The target is a GntR-family transcriptional regulator from Natribacillus halophilus, possibly a single domain of the full protein.

Target sequence: MLTIDARSTEPIYRQIINQIKEQVARGILKVDDKIPSVRELSSQIVVNPNTVSKAYQELEREGIIVTMRGRGTFINEYIPDEIPTKAIEHVRTQIKQIVLEGYYAGIEKEVMQDWVACYYNQLGGKS

The site is mostly helical, and the starting design is a 64-residue minibinder that meets it with three helices and their adjoining loops.

Starting binder: MLKREDFPSQDAWFNALGEAQFDATGGRIPKSDEEFVEMLRAFLREQGLSEEEIEAMIAWNFRQ

The target's side of the interface includes the nonpolar Ile12, Val38 and Pro49, the polar Asn48, Asn50, Ser53 and Gln57, and the positively charged Arg39 and Lys54. All structures and effects here come from comparing computed models, not from measurement. Each mutant is judged against the parent sequence, meaning the best design so far.

## Mutant 1: Asn61→His

Binder Asn61, in helix 3, only grazes the target's Asn50. Asn61→His likely favors complex formation. Histidine packs against Asn50, probably because its ring spans a gap that the smaller amide leaves open. The swap joins the parent sequence.

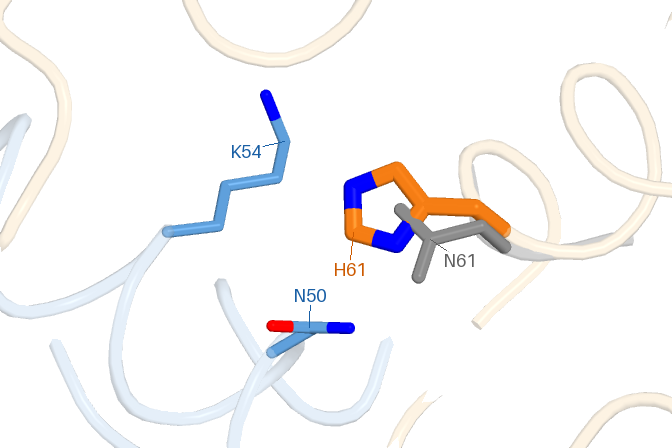
Asn61→His beside target Asn50 and Lys54, with the old side chain gray, the new one orange and target residues blue. In every panel, a dashed line is a polar contact in that particular model; the text counts only contacts that most of the models share.

## Mutant 2: Ile29→Thr

Ile29, in a binder loop, rests against target Val38, Tyr56 and Gln57. The binder carrying Ile29→Thr is predicted to underperform the parent sequence. Threonine keeps only the Gln57 contact, and binder Asp33 loses its backbone hydrogen bond to that residue. A smaller, more polar side chain seems to cover this partly hydrophobic patch poorly, and isoleucine stays.

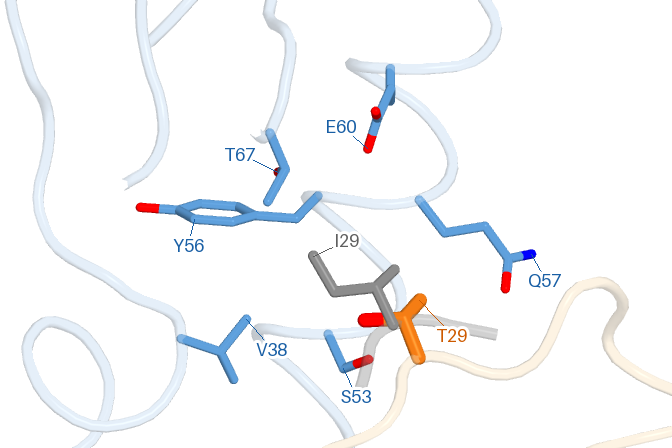
Ile29→Thr with target Val38, Tyr56, Gln57 and their neighbors.

## Mutant 3: Asp23→Tyr

Asp23, in binder helix 1, forms a salt bridge with target Arg39. The binding outlook for Asp23→Tyr is likely very negative. No reliable pose emerges, so the new contacts are unknown, but a bulky neutral ring cannot supply the lost charge pairing. Aspartate is kept.

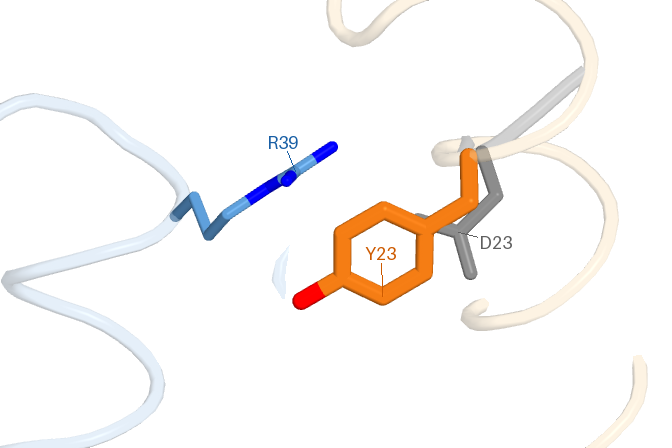
Asp23→Tyr near target Arg39.

## Mutant 4: Gln64→Trp

The binder's last residue, Gln64, makes a backbone-to-backbone hydrogen bond with target Ile12. After Gln64→Trp, the binder is expected to hold on far more loosely than the parent sequence. Its placement becomes uncertain. The new side chain may disturb how the tail lies against the target, and the swap is dropped.

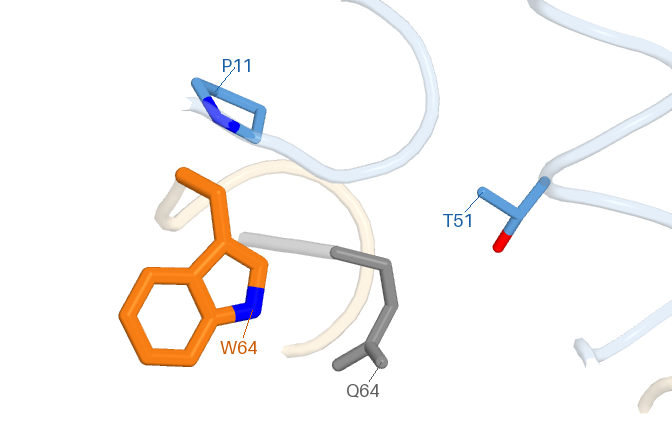
Gln64→Trp, laid onto the earlier design's pose, near target Pro11 and Thr51.

## Mutant 5: Ser32→Gln

Ser32, in the binder loop before helix 2, only brushes target Gln57 in the parent sequence. The predicted binding verdict on Ser32→Gln is much worsened. The model cannot settle on a pose. So light a contact does not explain this, though serine may help shape the loop. It remains in place.

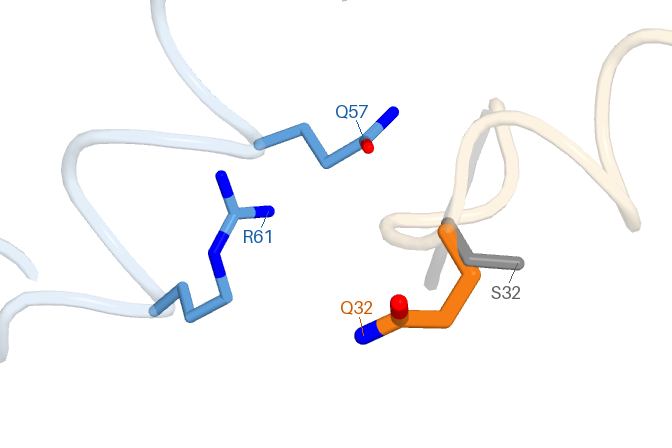
Ser32→Gln, laid onto the earlier design's pose, near target Gln57 and Arg61.

## Mutant 6: Phe22→Val

Phe22, in binder helix 1, packs against target Val38, Arg39 and Pro49. The computed verdict on Phe22→Val is sharply reduced binding. No trustworthy complex appears. Valine is hydrophobic too, but it probably cannot fill the space the ring occupies, so phenylalanine stays.

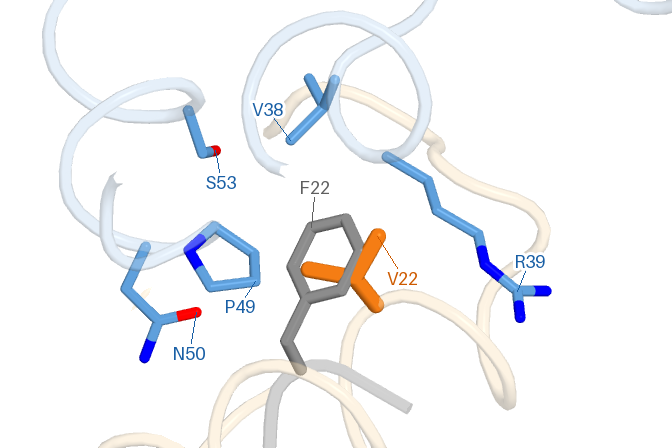
Phe22→Val among target Val38, Arg39, Pro49, Asn50 and Ser53.

## Mutant 7: Gly18→Ser

Gly18, in binder helix 1, hydrogen-bonds to target Asn50 through its backbone. Gly18→Ser likely favors complex formation. Serine keeps that bond and adds side-chain hydrogen bonds to target Asn48 and Asn50. Binder Phe22 now also packs against Asn50, while binder Glu19 loses its salt bridge to target Arg39. A small polar group between the asparagines seems to outweigh that loss, and the swap is carried forward.

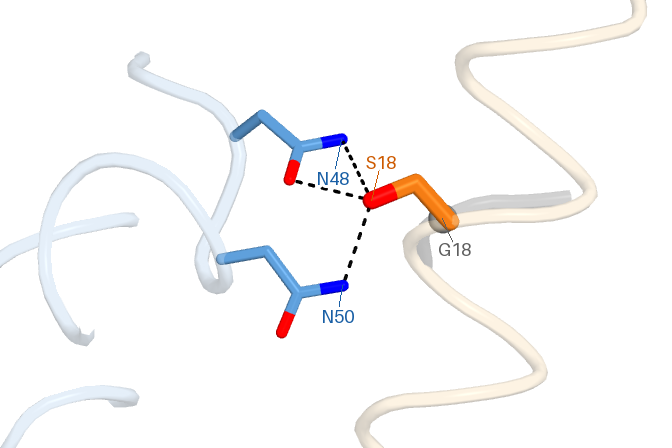
Gly18→Ser with target Asn48 and Asn50.

## Mutant 8: Phe36→Arg

Phe36, in binder helix 2, leans on target Asn50. With Phe36→Arg, the binder is predicted to outperform the parent sequence. Arginine hydrogen-bonds to target Asn50, Ser53 and Gln57 and to the Ser53 backbone, and packs along Ser53 and Lys54. A long hydrogen-bond donor probably suits this polar surface better than a phenyl ring.

Elsewhere in the binder, Glu19 regains its salt bridge and Phe22 reaches target Ser53. Ser32 and Asp33 give up their backbone bonds to target Gln57, which Asp33 now engages through its side chain. This mutant becomes the parent sequence.

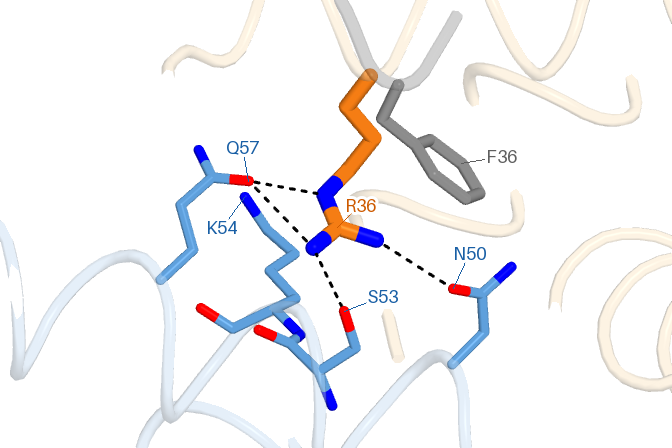
Phe36→Arg with target Asn50, Ser53, Lys54 and Gln57.

## Mutant 9: Gln64→Asp

Binder Gln64 now pairs its backbone with those of target Ile12 and Tyr13. The binding outlook for Gln64→Asp is likely negative. Aspartate rests on target Pro11 without that pairing, and binder His61 loses its packing against target Lys54. As with tryptophan, changing the side chain appears to unsettle the tail, so glutamine is retained.

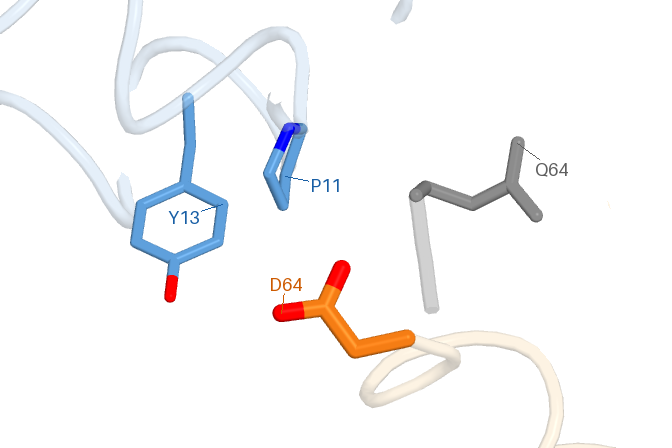
Gln64→Asp near target Pro11 and Tyr13, with the old binder laid onto the new pose.

## Mutant 10: Asn15→Asp + Phe62→Trp

In binder helix 1, Asn15 hydrogen-bonds to target Asn48 through both backbone and side chain. In helix 3, Phe62 packs against target Lys54. After Asn15→Asp + Phe62→Trp, the binder is expected to hold on more tightly than the parent sequence. Both new residues keep the same contacts, which leaves the gain unexplained. Aspartate could be a stronger hydrogen-bond acceptor, or tryptophan could cover more of the lysine, but neither swap is tested alone. Both are carried forward.

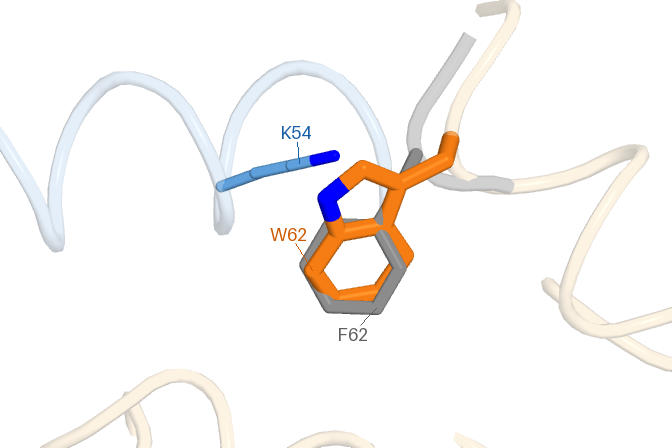
Phe62→Trp beside target Lys54.

## Mutant 11: Glu19→Lys

Glu19, in binder helix 1, forms a salt bridge with target Arg39 and lies against Pro49. The modelled binding verdict on Glu19→Lys is much worsened. No dependable pose is found. Reversing the charge beside an arginine presumably turns attraction into repulsion, and glutamate stays.

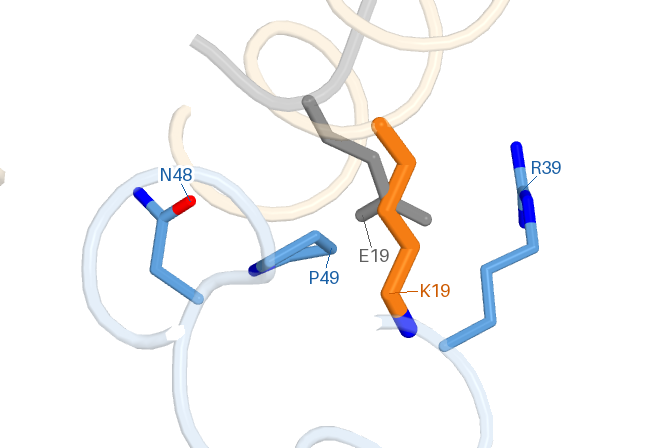
Glu19→Lys near target Arg39, Asn48 and Pro49.

## Mutant 12: Gln21→Leu

Gln21, also in binder helix 1, hydrogen-bonds to target Asn50. The predicted verdict on Gln21→Leu is greatly reduced binding. Leucine hardly reaches Asn50, and the binder also loses the Ser18 backbone bond to Asn50 and the Glu19 salt bridge. Removing this polar link may shift the whole helix, so the swap is discarded.

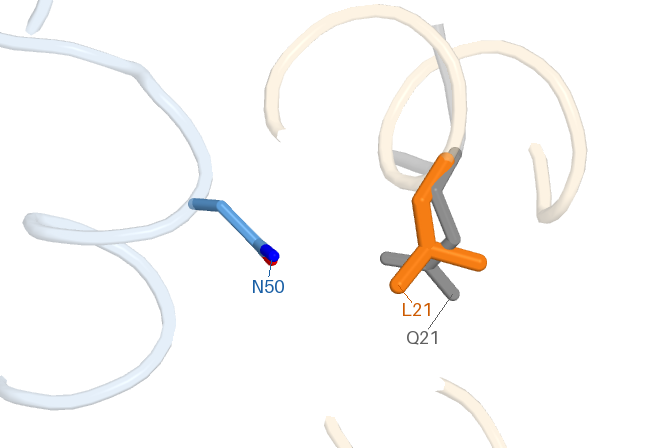
Gln21→Leu beside target Asn50.

## Mutant 13: Asp33→Tyr

Asp33, in binder helix 2, hydrogen-bonds to target Gln57. Asp33→Tyr likely disfavors complex formation. Tyrosine packs against Gln57 and hydrogen-bonds to target Glu58, while binder Pro30 and Ser32 gain backbone bonds to Gln57. These additions do not explain the decline. Losing a negative charge near target Lys54, the salt-bridge partner of Asp33 in the starting design, may matter more. Aspartate is kept.

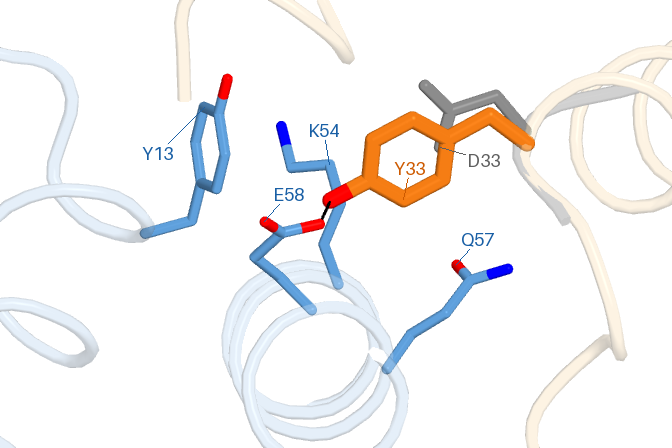
Asp33→Tyr with target Tyr13, Lys54, Gln57 and Glu58.

## Mutant 14: Phe22→Val

Binder Phe22 now touches target Asn50 and Ser53 as well as Val38, Arg39 and Pro49. Carrying Phe22→Val, this binder is predicted to fall far short of the parent sequence. The pose is again unreliable, suggesting that the swaps gathered since mutant 6 cannot make up for the ring. The parent sequence stands.

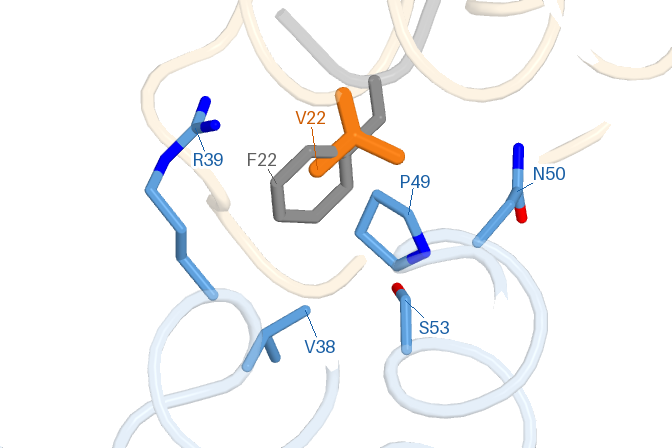
Phe22→Val in the later parent sequence, among target Val38, Arg39, Pro49, Asn50 and Ser53.

## Mutant 15: Arg63→Gln

Arg63, in binder helix 3, makes only glancing contact with target Pro11. The binding outlook for Arg63→Gln is likely neutral. Glutamine sits just as lightly on Pro11, so this side chain probably contributes little. With no clear gain, arginine stays.

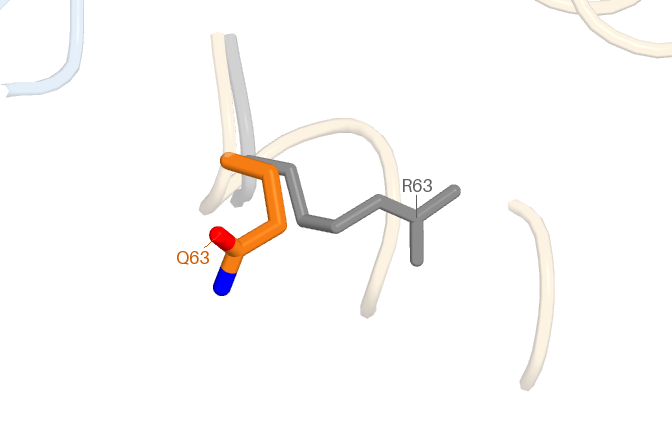
Arg63→Gln, with no target residue close enough to be drawn.

## Mutant 16: Ser18→Asp

Binder Ser18 hydrogen-bonds to target Asn48 and Asn50. After Ser18→Asp, the binder is expected to hold on about as tightly as the parent sequence. Aspartate keeps the side-chain and backbone bonds to Asn50 and packs against both asparagines, but drops the Asn48 bond. Either small polar residue seems to serve, and serine is retained.

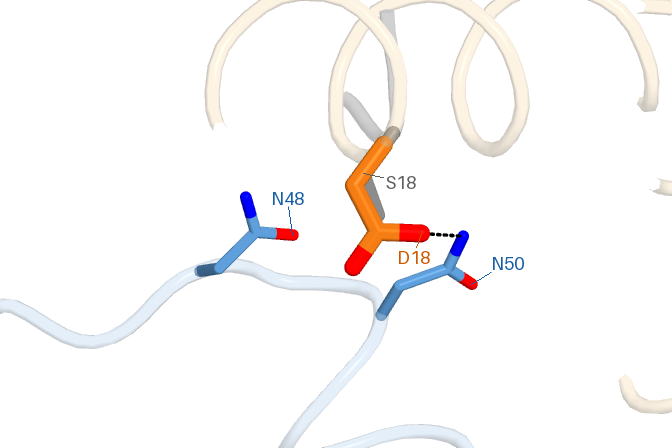
Ser18→Asp with target Asn48 and Asn50.

## Mutant 17: Phe22→Met

Binder Phe22 still spans target Val38, Arg39, Pro49, Asn50 and Ser53. The computed binding verdict on Phe22→Met is much worsened. Methionine reaches Pro49, Asn50 and Ser53 but lets go of Val38 and Arg39. Together with valine, this suggests that the position needs the breadth of a ring as well as hydrophobicity. Phenylalanine stays.

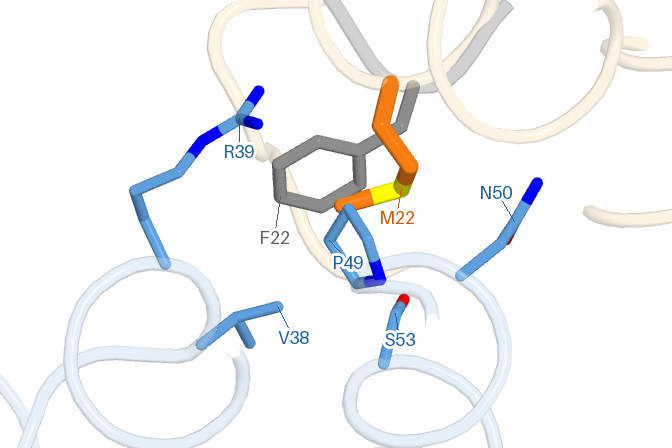
Phe22→Met among target Val38, Arg39, Pro49, Asn50 and Ser53.

## What the target wants

The best design is mutant 10, which carries Asn15→Asp + Gly18→Ser + Phe36→Arg + Asn61→His + Phe62→Trp. It has a confidently modelled interface and is predicted to bind far better than the starting design.

Final binder: MLKREDFPSQDAWFDALSEAQFDATGGRIPKSDEERVEMLRAFLREQGLSEEEIEAMIAWHWRQ

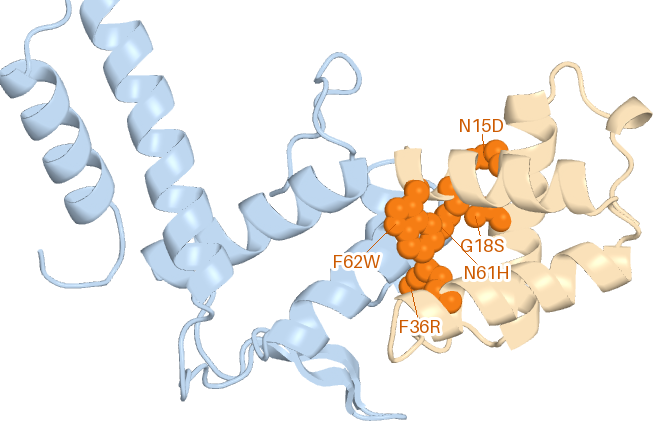
The final complex, with the target pale blue, the binder pale orange and the side chains that differ from the start as orange spheres.

The predictions favor nonpolar anchors around target Val38: an aromatic ring at binder position 22 and isoleucine at 29. Beside them, binder Glu19 and Asp23 supply negative charge for target Arg39.

Around target Asn48, Asn50, Ser53 and Gln57, the models prefer hydrogen-bonding side chains on the binder: serine or aspartate at 18, glutamine at 21, aspartate at 33 and arginine at 36. Binder His61 adds packing against target Asn50 and Lys54, while Asp15 and Trp62 are supported only as a pair. Binder Gln64 holds the tail against the target's backbone at Ile12 and Tyr13, and position 63 tolerates glutamine.

The predictions argue against shrinking the binder's anchors, removing or reversing its negative charges at 19, 23 and 33, or putting leucine at 21. They also favor leaving binder Ser32 and Gln64 alone, even though neither side chain shows an obvious role at the final interface.